# Minibinder substitutions against a putative bacterial redox protein

The starting design was a helical minibinder of 70 residues, with a first helix rich in arginine followed by two more acidic helices. It had no well-defined position on its target, a bacterial protein described as a putative redox protein and regulator of disulfide bond formation. All structures and outcomes here came from computer prediction, and none was confirmed by experiment.

Target sequence (possibly a single domain): MDVTVEQANDAVHFVARNSEGCEVHIDGSPKVGGTGAGMRPMELVLVSLGTCAAMDLVHILKKQRLDLQKLSFRVHGDRDPAAVPAPFTGFSLHFDLYGDLPAAKVERAVALSVEKYCSVGSMLQLSGPISHSCSIHPPAG

Starting binder: SARKRRLRRKLRRFFRRFRREVRRRGVESGHEILSLALDMKDELGLDSDEFDDFLDALEDFIDEWAAERQ

Co-folded model of the target and the binder:
């Protein structure tokens, strides 16, 4: 797997592209010389964890023919702001699922997705524990 | 029960074929194994409770597969 990355300004705004031309923008905050034109590198680590687990979650639910109408999630990483470098020392994911979904099926799918099948999670768990939770909401609108 | 015994036989036959397919394709990650298993399981016609049993068996398969690669 390969990506290319190019500097988009004379500072720290970068654009990453995959082989299909999909783009991601990376930048720093203004406090550290960025323009705020993209996500910070550490934020992308959290996005990668959440979306990797979410892909497996969606697949498991879909293959059970459960009608997941909407999914959103929050990903949090713990770290010591005084440490240098400051890697994440723990992670937590919370999934909000919308639909008429059996709780036991959802809870199992989330656990399998985060704990067993997530490639990003298997890497990051070496840095600290990964916890997960979910809430099931009635069908949206 | 007869239903439970039929399911066990179906799963044993499925995972024998599945093991050969994993080797033939050179599948190397748990996500790839999950994806392939979820695609192939449609042939089993599992109901909701049987799908839970399928997921249990798949976890066992992955644990065994991972241990063999160590």
């Amino acid at each position: 797997m390969d990506v290319t990355v190019e500097q988009a300004n004379d500072a720290v705004h970068f654009v990453a592209r995959n082989s299909e031309g999909c783009e991601v923008h990376i930048d720093g905050s203004p406090k550290v010389g960025g323009t705020g034109a993209g996500m910070r590198p550490m934020e992308l680590v959290l996005v990668s964890l959440g979306t990797c687990a979410a892909m497996d979650l969606v697949h498991i639910l879909k293959k059970q023919r459960l009608d997941l109408q909407k999914l959103s999630f929050r990903v949090h990483g713990d770290r010591d702001p005084a440490a240098v470098p400051a890697p994440f020392t723990g992670f937590s994911l919370h999934f909000d699922l919308y639909g008429d979904l059996p709780a036991a099926k959802v809870e199992r799918a989330v656990a399998l997705s985060v704990e067993k099948y997530c490639s990003v999670g298997s890497m990051l768990q070496l840095s600290g524990p990964i916890s997960h939770s979910c809430s099931i909401h009635p069908p949206a609108g | 029960s007869a239903r439970k015994r039929r399911l066990r036989r179906k799963l044993r036959r499925f995972f024998r074929r599945f093991r050969r397919e994993v080797r033939r394709r050179g599948v190397e990650s748990g996500h790839e194994i999950l994806s392939l298993a979820l695609d192939m399981k449609d042939e089993l016609g599992l109901d909701s409770d049987e799908f839970d049993d399928f997921l249990d068996a798949l976890e066992d398969f992955i644990d065994e597969w991972a241990a063999e690669r160590q």

Each mutant was made from, and compared with, the best design at that point, called the reference. Substitutions are always in the binder, and target residues are identified as such.

## 1. K41G

K41, in the second helix, had no assignable partner, since the starting design lacked a reliable pose. In the K41G variant, predicted binding was about as strong as in the reference, and the starting design was retained.

G41 made no lasting contact with the target. Removing this long, positive side chain was apparently not enough to establish a better interface.

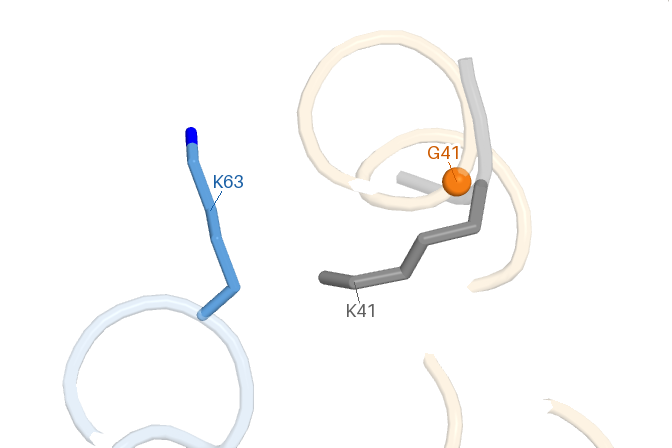
K41G beside target K63, with the old side chain in gray, the new residue in orange and the target's residues in blue. In every panel, a dashed line is a polar contact in that particular model; the text counts only contacts that most of the models share.

## 2. L58G

L58 lay in the third helix and likewise had no known partner. The binder carrying L58G underperformed the reference in predicted binding.

Its placement remained uncertain, so contacts could not explain the result. Glycine offers no hydrophobic side chain and makes helices more flexible, which may have unsettled the binder's own fold.

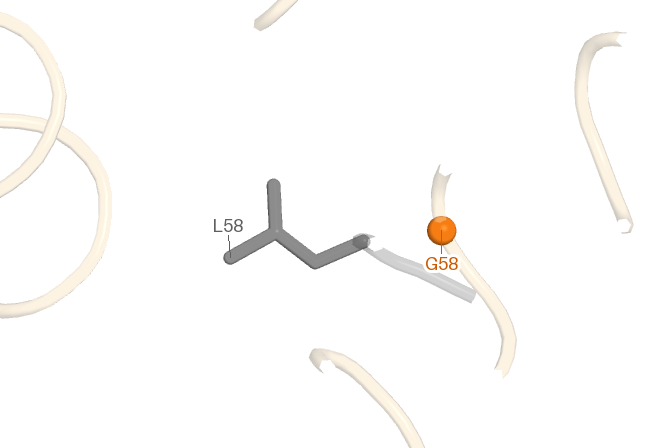
L58G, with the old binder laid onto the new pose and no target residue near enough to draw.

## 3. D56E

Binder D56, also in the third helix, had no defined contacts, and glutamate lengthened it by one methylene while keeping its charge. D56E was a predicted loss for binding.

This mutant also failed to settle on the target, leaving the cause unclear.

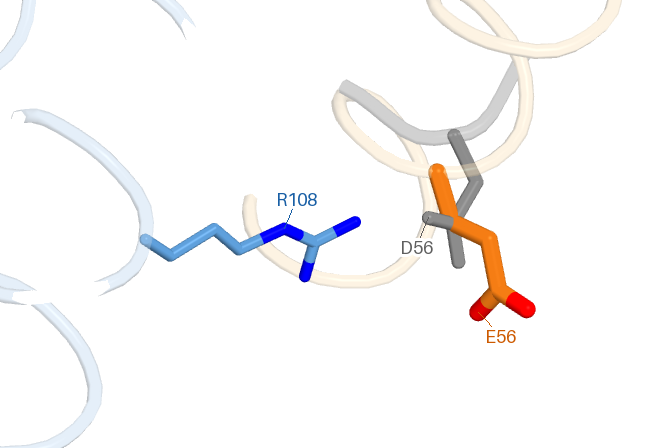
Binder substitution D56E near target R108.

## 4. D39N

D39 was an acidic residue of the second helix, again with no established partner. The modelled interaction between the target and the D39N variant was essentially unaffected, and the reference stayed the same.

Asparagine kept the shape of aspartate without its charge. With neither design reliably placed, the comparison said little about what this position preferred.

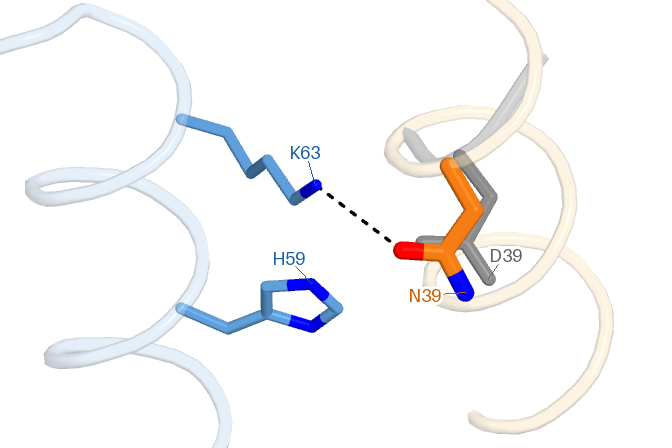
D39N near target H59 and K63.

## 5. I62T

I62, a hydrophobic residue late in the third helix, had no contacts that could be trusted. In the I62T variant, binding was predicted to be stronger than in the reference, and this mutant became the new reference.

The binder now took up a defined pose, with T62 resting against target K116. Threonine is branched like isoleucine but smaller and polar, which plausibly suited a spot beside a charged side chain.

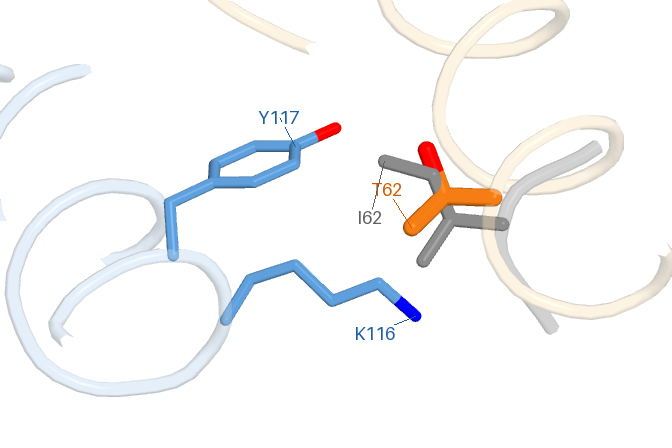
I62T with target K116 and Y117.

## 6. E59K

E59, in the third helix, formed a salt bridge with target R108 and lay against target L112. With its charge reversed by E59K, the binder fell short of the reference in computed binding.

K59 touched target K116 instead of either former partner, and binder L55 lost its packing against target R108. A lysine placed among the target's basic side chains probably exchanged attraction for repulsion.

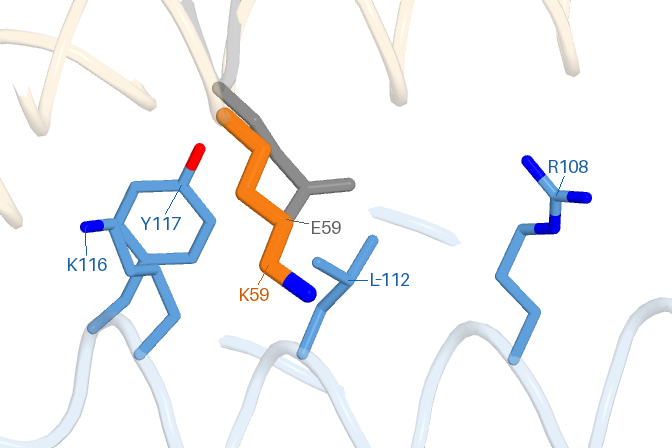
E59K with target R108, L112, K116 and Y117.

## 7. L58F

In the I62T reference, L58 only grazed target Y117. Enlarging it through L58F came at a cost to predicted binding.

The mutant no longer had a dependable pose. Since glycine had also done worse here, albeit in the starting design, leucine may have been the size needed to support the binder's helices, though no contact demonstrated this.

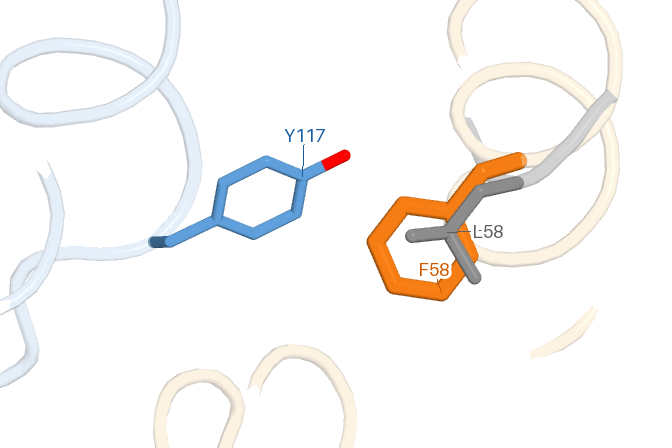
L58F near target Y117.

## 8. F51L

F51, early in the third helix, rested on target Q64. The modelled interaction with the target suffered in the F51L variant.

L51 merely brushed target Q64 and K105, and binder K41 stopped packing against target K63. At the far end of the interface, E59 gained contact with target K116 and T62 a hydrogen bond to target Y117, but these did not compensate. Leucine probably covered the glutamine less well than a flat ring did.

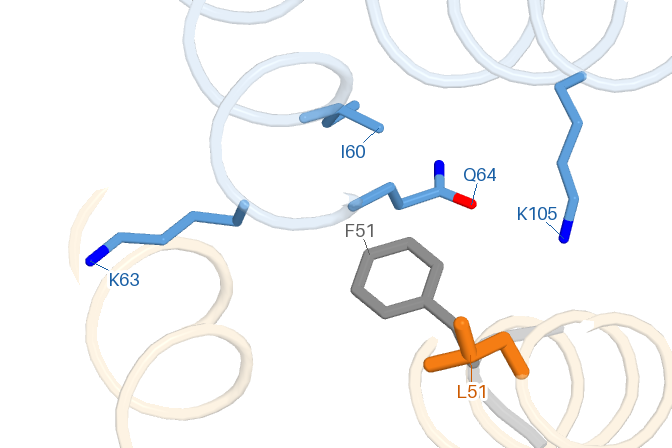
F51L with target I60, K63, Q64 and K105.

## 9. L38F

L38, in the second helix, nestled against target H59, I60 and K63. In the L38F variant, the expected binding was weaker than in the reference.

The binder lost its defined position on the target. Leucine already fitted closely among these side chains, and a larger, more rigid ring likely could not be accommodated.

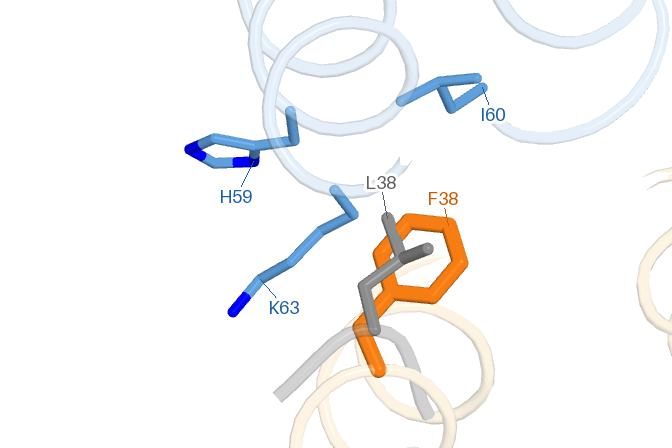
L38F with target H59, I60 and K63.

## 10. F51H

F51, which lay against target Q64, was next exchanged for a smaller, polar ring. The F51H binder roughly matched the reference in predicted binding, and the substitution was not carried forward.

H51 kept the packing on target Q64 and added a hydrogen bond to it. Hydrogen bonds also appeared from D39 to target H59 and from T62 to target Y117, without a net benefit. Taken with F51L, this suggested that a flat ring mattered more here than hydrophobicity.

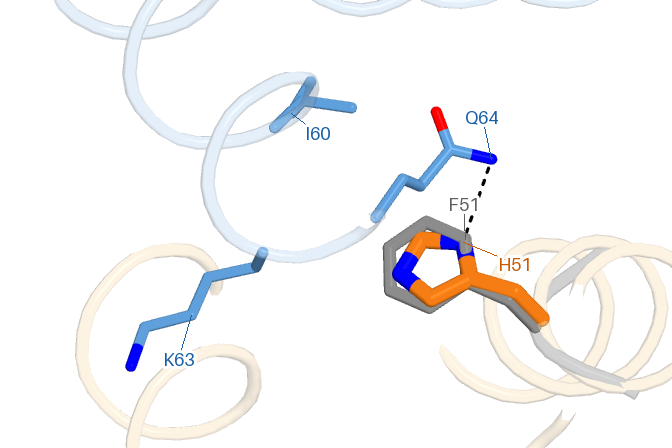
F51H with target I60, K63 and Q64.

## 11. K41S

In the reference, K41 packed against target K63 and hydrogen-bonded to its backbone. K41S was a large gain for predicted binding, and the reference became I62T+K41S.

S41 itself hardly reached target K63, but the surrounding contacts were rearranged. D39 gave up a salt bridge with target K63 and hydrogen-bonded to target H59, while S48 lost a hydrogen bond to target K105. Backbone hydrogen bonds formed between binder L46 and target R65, and between binder S48 and target Q64.

Removing a long, positive side chain from beside a target lysine may have let the neighbouring loop seat more closely. K41G had brought no such gain, but it was made before I62T, so either the serine or the already docked background could account for the difference.

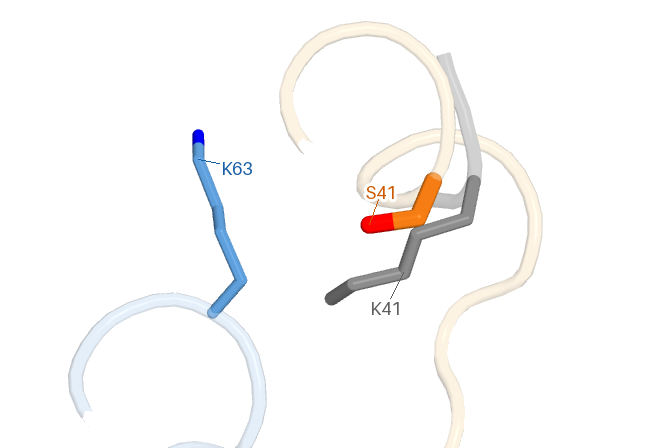
K41S beside target K63.

## 12. T62V

T62 now packed against target K116 and Y117 and hydrogen-bonded to the tyrosine. Valine offered nearly the same shape, with a methyl in place of the hydroxyl. The computed interaction suffered with T62V.

V62 retained only the packing on target Y117. L34 also lost contact with target I60, and E59 with target K116. As both isoleucine and valine did worse than threonine, the hydroxyl was probably an important part of its advantage.

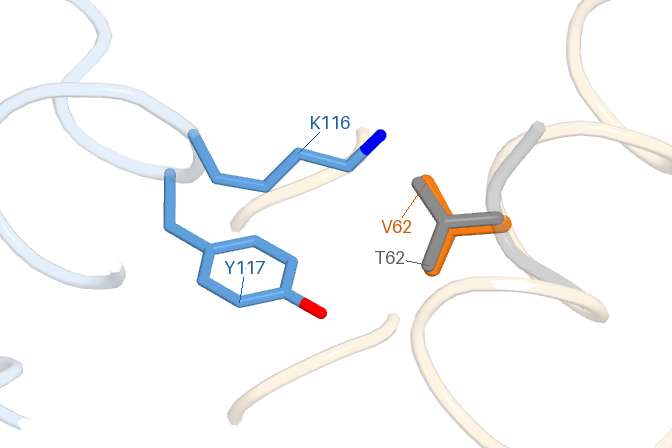
T62V with target K116 and Y117.

## 13. V22L

V22 sat in the first helix and made no persistent contact with the target. In the V22L variant, predicted binding was weaker than in the reference.

L22 also stayed off the target, although E59 lost its packing against target K116. The larger side chain may have shifted the binder's helices, but the contacts offered no direct explanation.

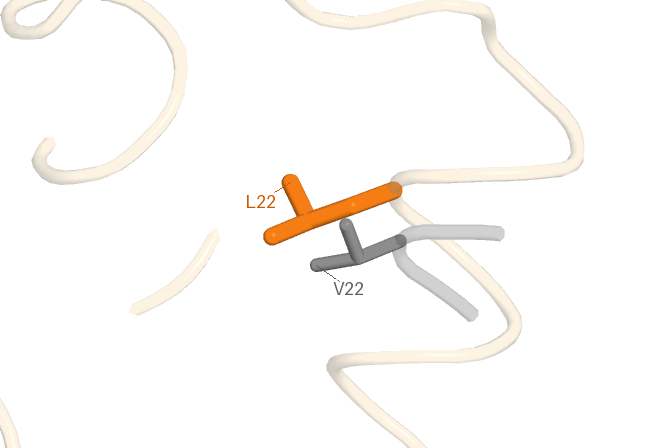
V22L, with no target residue close enough to appear.

## 14. G30P

G30, at the start of the second helix, made only glancing contact with target Y117. The binder carrying G30P outperformed the reference in modelled binding, making I62T+K41S+G30P the new reference.

P30 packed against target Y117, and E59 gained a salt bridge with target K116. Proline is often well tolerated in the first turn of a helix, and here it probably stiffened the backbone while giving the tyrosine a nonpolar surface to rest on.

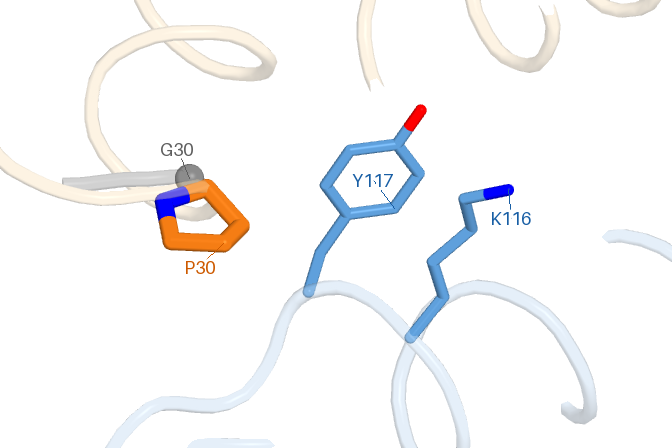
G30P with target K116 and Y117.

## 15. L34E

L34, one turn further along the second helix, lay against target D56, I60 and Y117. L34E was a loss for predicted binding.

E34 still touched target D56 and Y117, but it lost target I60 and brought its negative charge close to that of the aspartate. P30 came away from target Y117, and E59 lost both its packing and its salt bridge with target K116. Charge repulsion and reduced hydrophobic contact likely loosened this whole end of the interface.

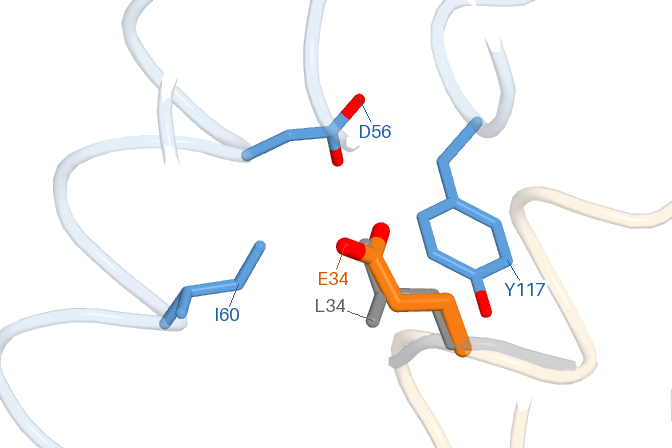
L34E with target D56, I60 and Y117.

## 16. T62Y

T62 lay against target K116 and Y117, with a hydrogen bond to the latter. Tyrosine kept a hydroxyl but placed it at the tip of a large ring. The predicted interaction with the target was poorer in the T62Y variant.

Y62 packed against both residues, and L58 gained contact with target Y117, but the hydrogen bond disappeared. The position seemed to call for a hydroxyl close to the backbone, for which extra bulk was no replacement.

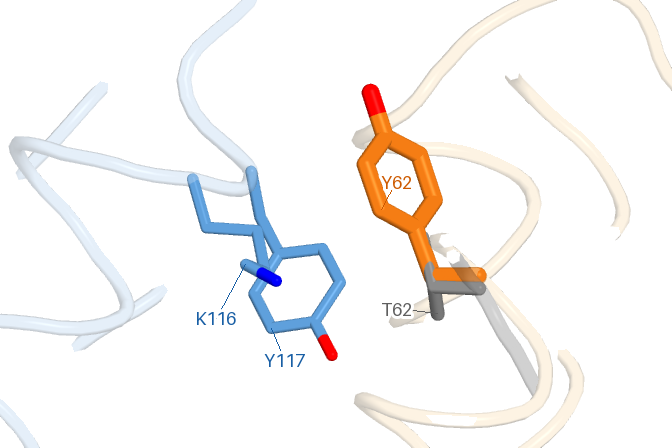
T62Y with target K116 and Y117.

## The resulting design and the target's preferences

The best design overall was G30P+K41S+I62T. It was predicted to bind far better than the starting design and had a confidently modelled interface.

Final binder: SARKRRLRRKLRRFFRRFRREVRRRGVESPHEILSLALDMSDELGLDSDEFDDFLDALEDFTDEWAAERQ

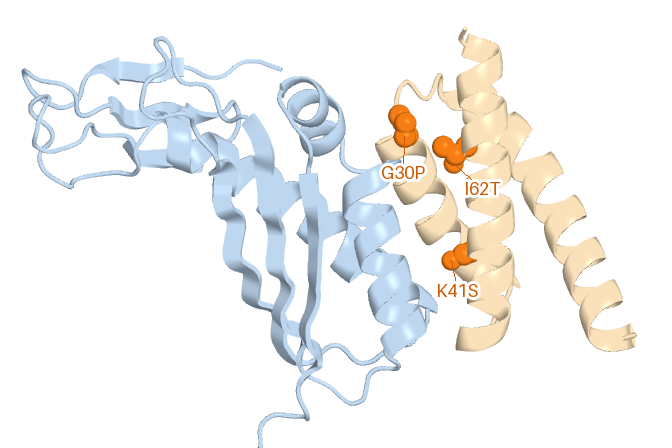
The whole final complex, with the target in pale blue, the binder in pale orange and the side chains that differ from the start as orange spheres.

The predictions favored a binder that laid its second and third helices across a largely helical, basic surface. Acidic side chains on the third helix met those charges: binder D49 and D52 paired with target K105, binder D56 and E59 with target R108, and binder E59 and D63 with target K116. On the second helix, binder D42 paired with target K63, and binder H31 and D39 hydrogen-bonded to target D56 and H59, respectively. Most of these pairings were never varied, so the clearest evidence was for keeping position 59 acidic.

Between the charges, the models preferred closely fitted nonpolar contacts. These were leucines at binder positions 34 and 38 around target I60, supported by an unvaried L55 on target R108 and L112, and a flat ring at position 51 against target Q64. Target Y117 was best served by proline at position 30 and a small hydroxyl-bearing threonine at 62. Serine at 41 went with backbone hydrogen bonds to target Q64 and R65.

The predictions argued against positive side chains at binder positions 41 and 59 in the docked design, an acid at 34 beside target D56, and bulky rings at 38, 58 or 62. They also disfavored purely hydrophobic residues at 62 and leucine at 51. Even positions with little or no target contact, such as 22 and 58, did best with their original side chains.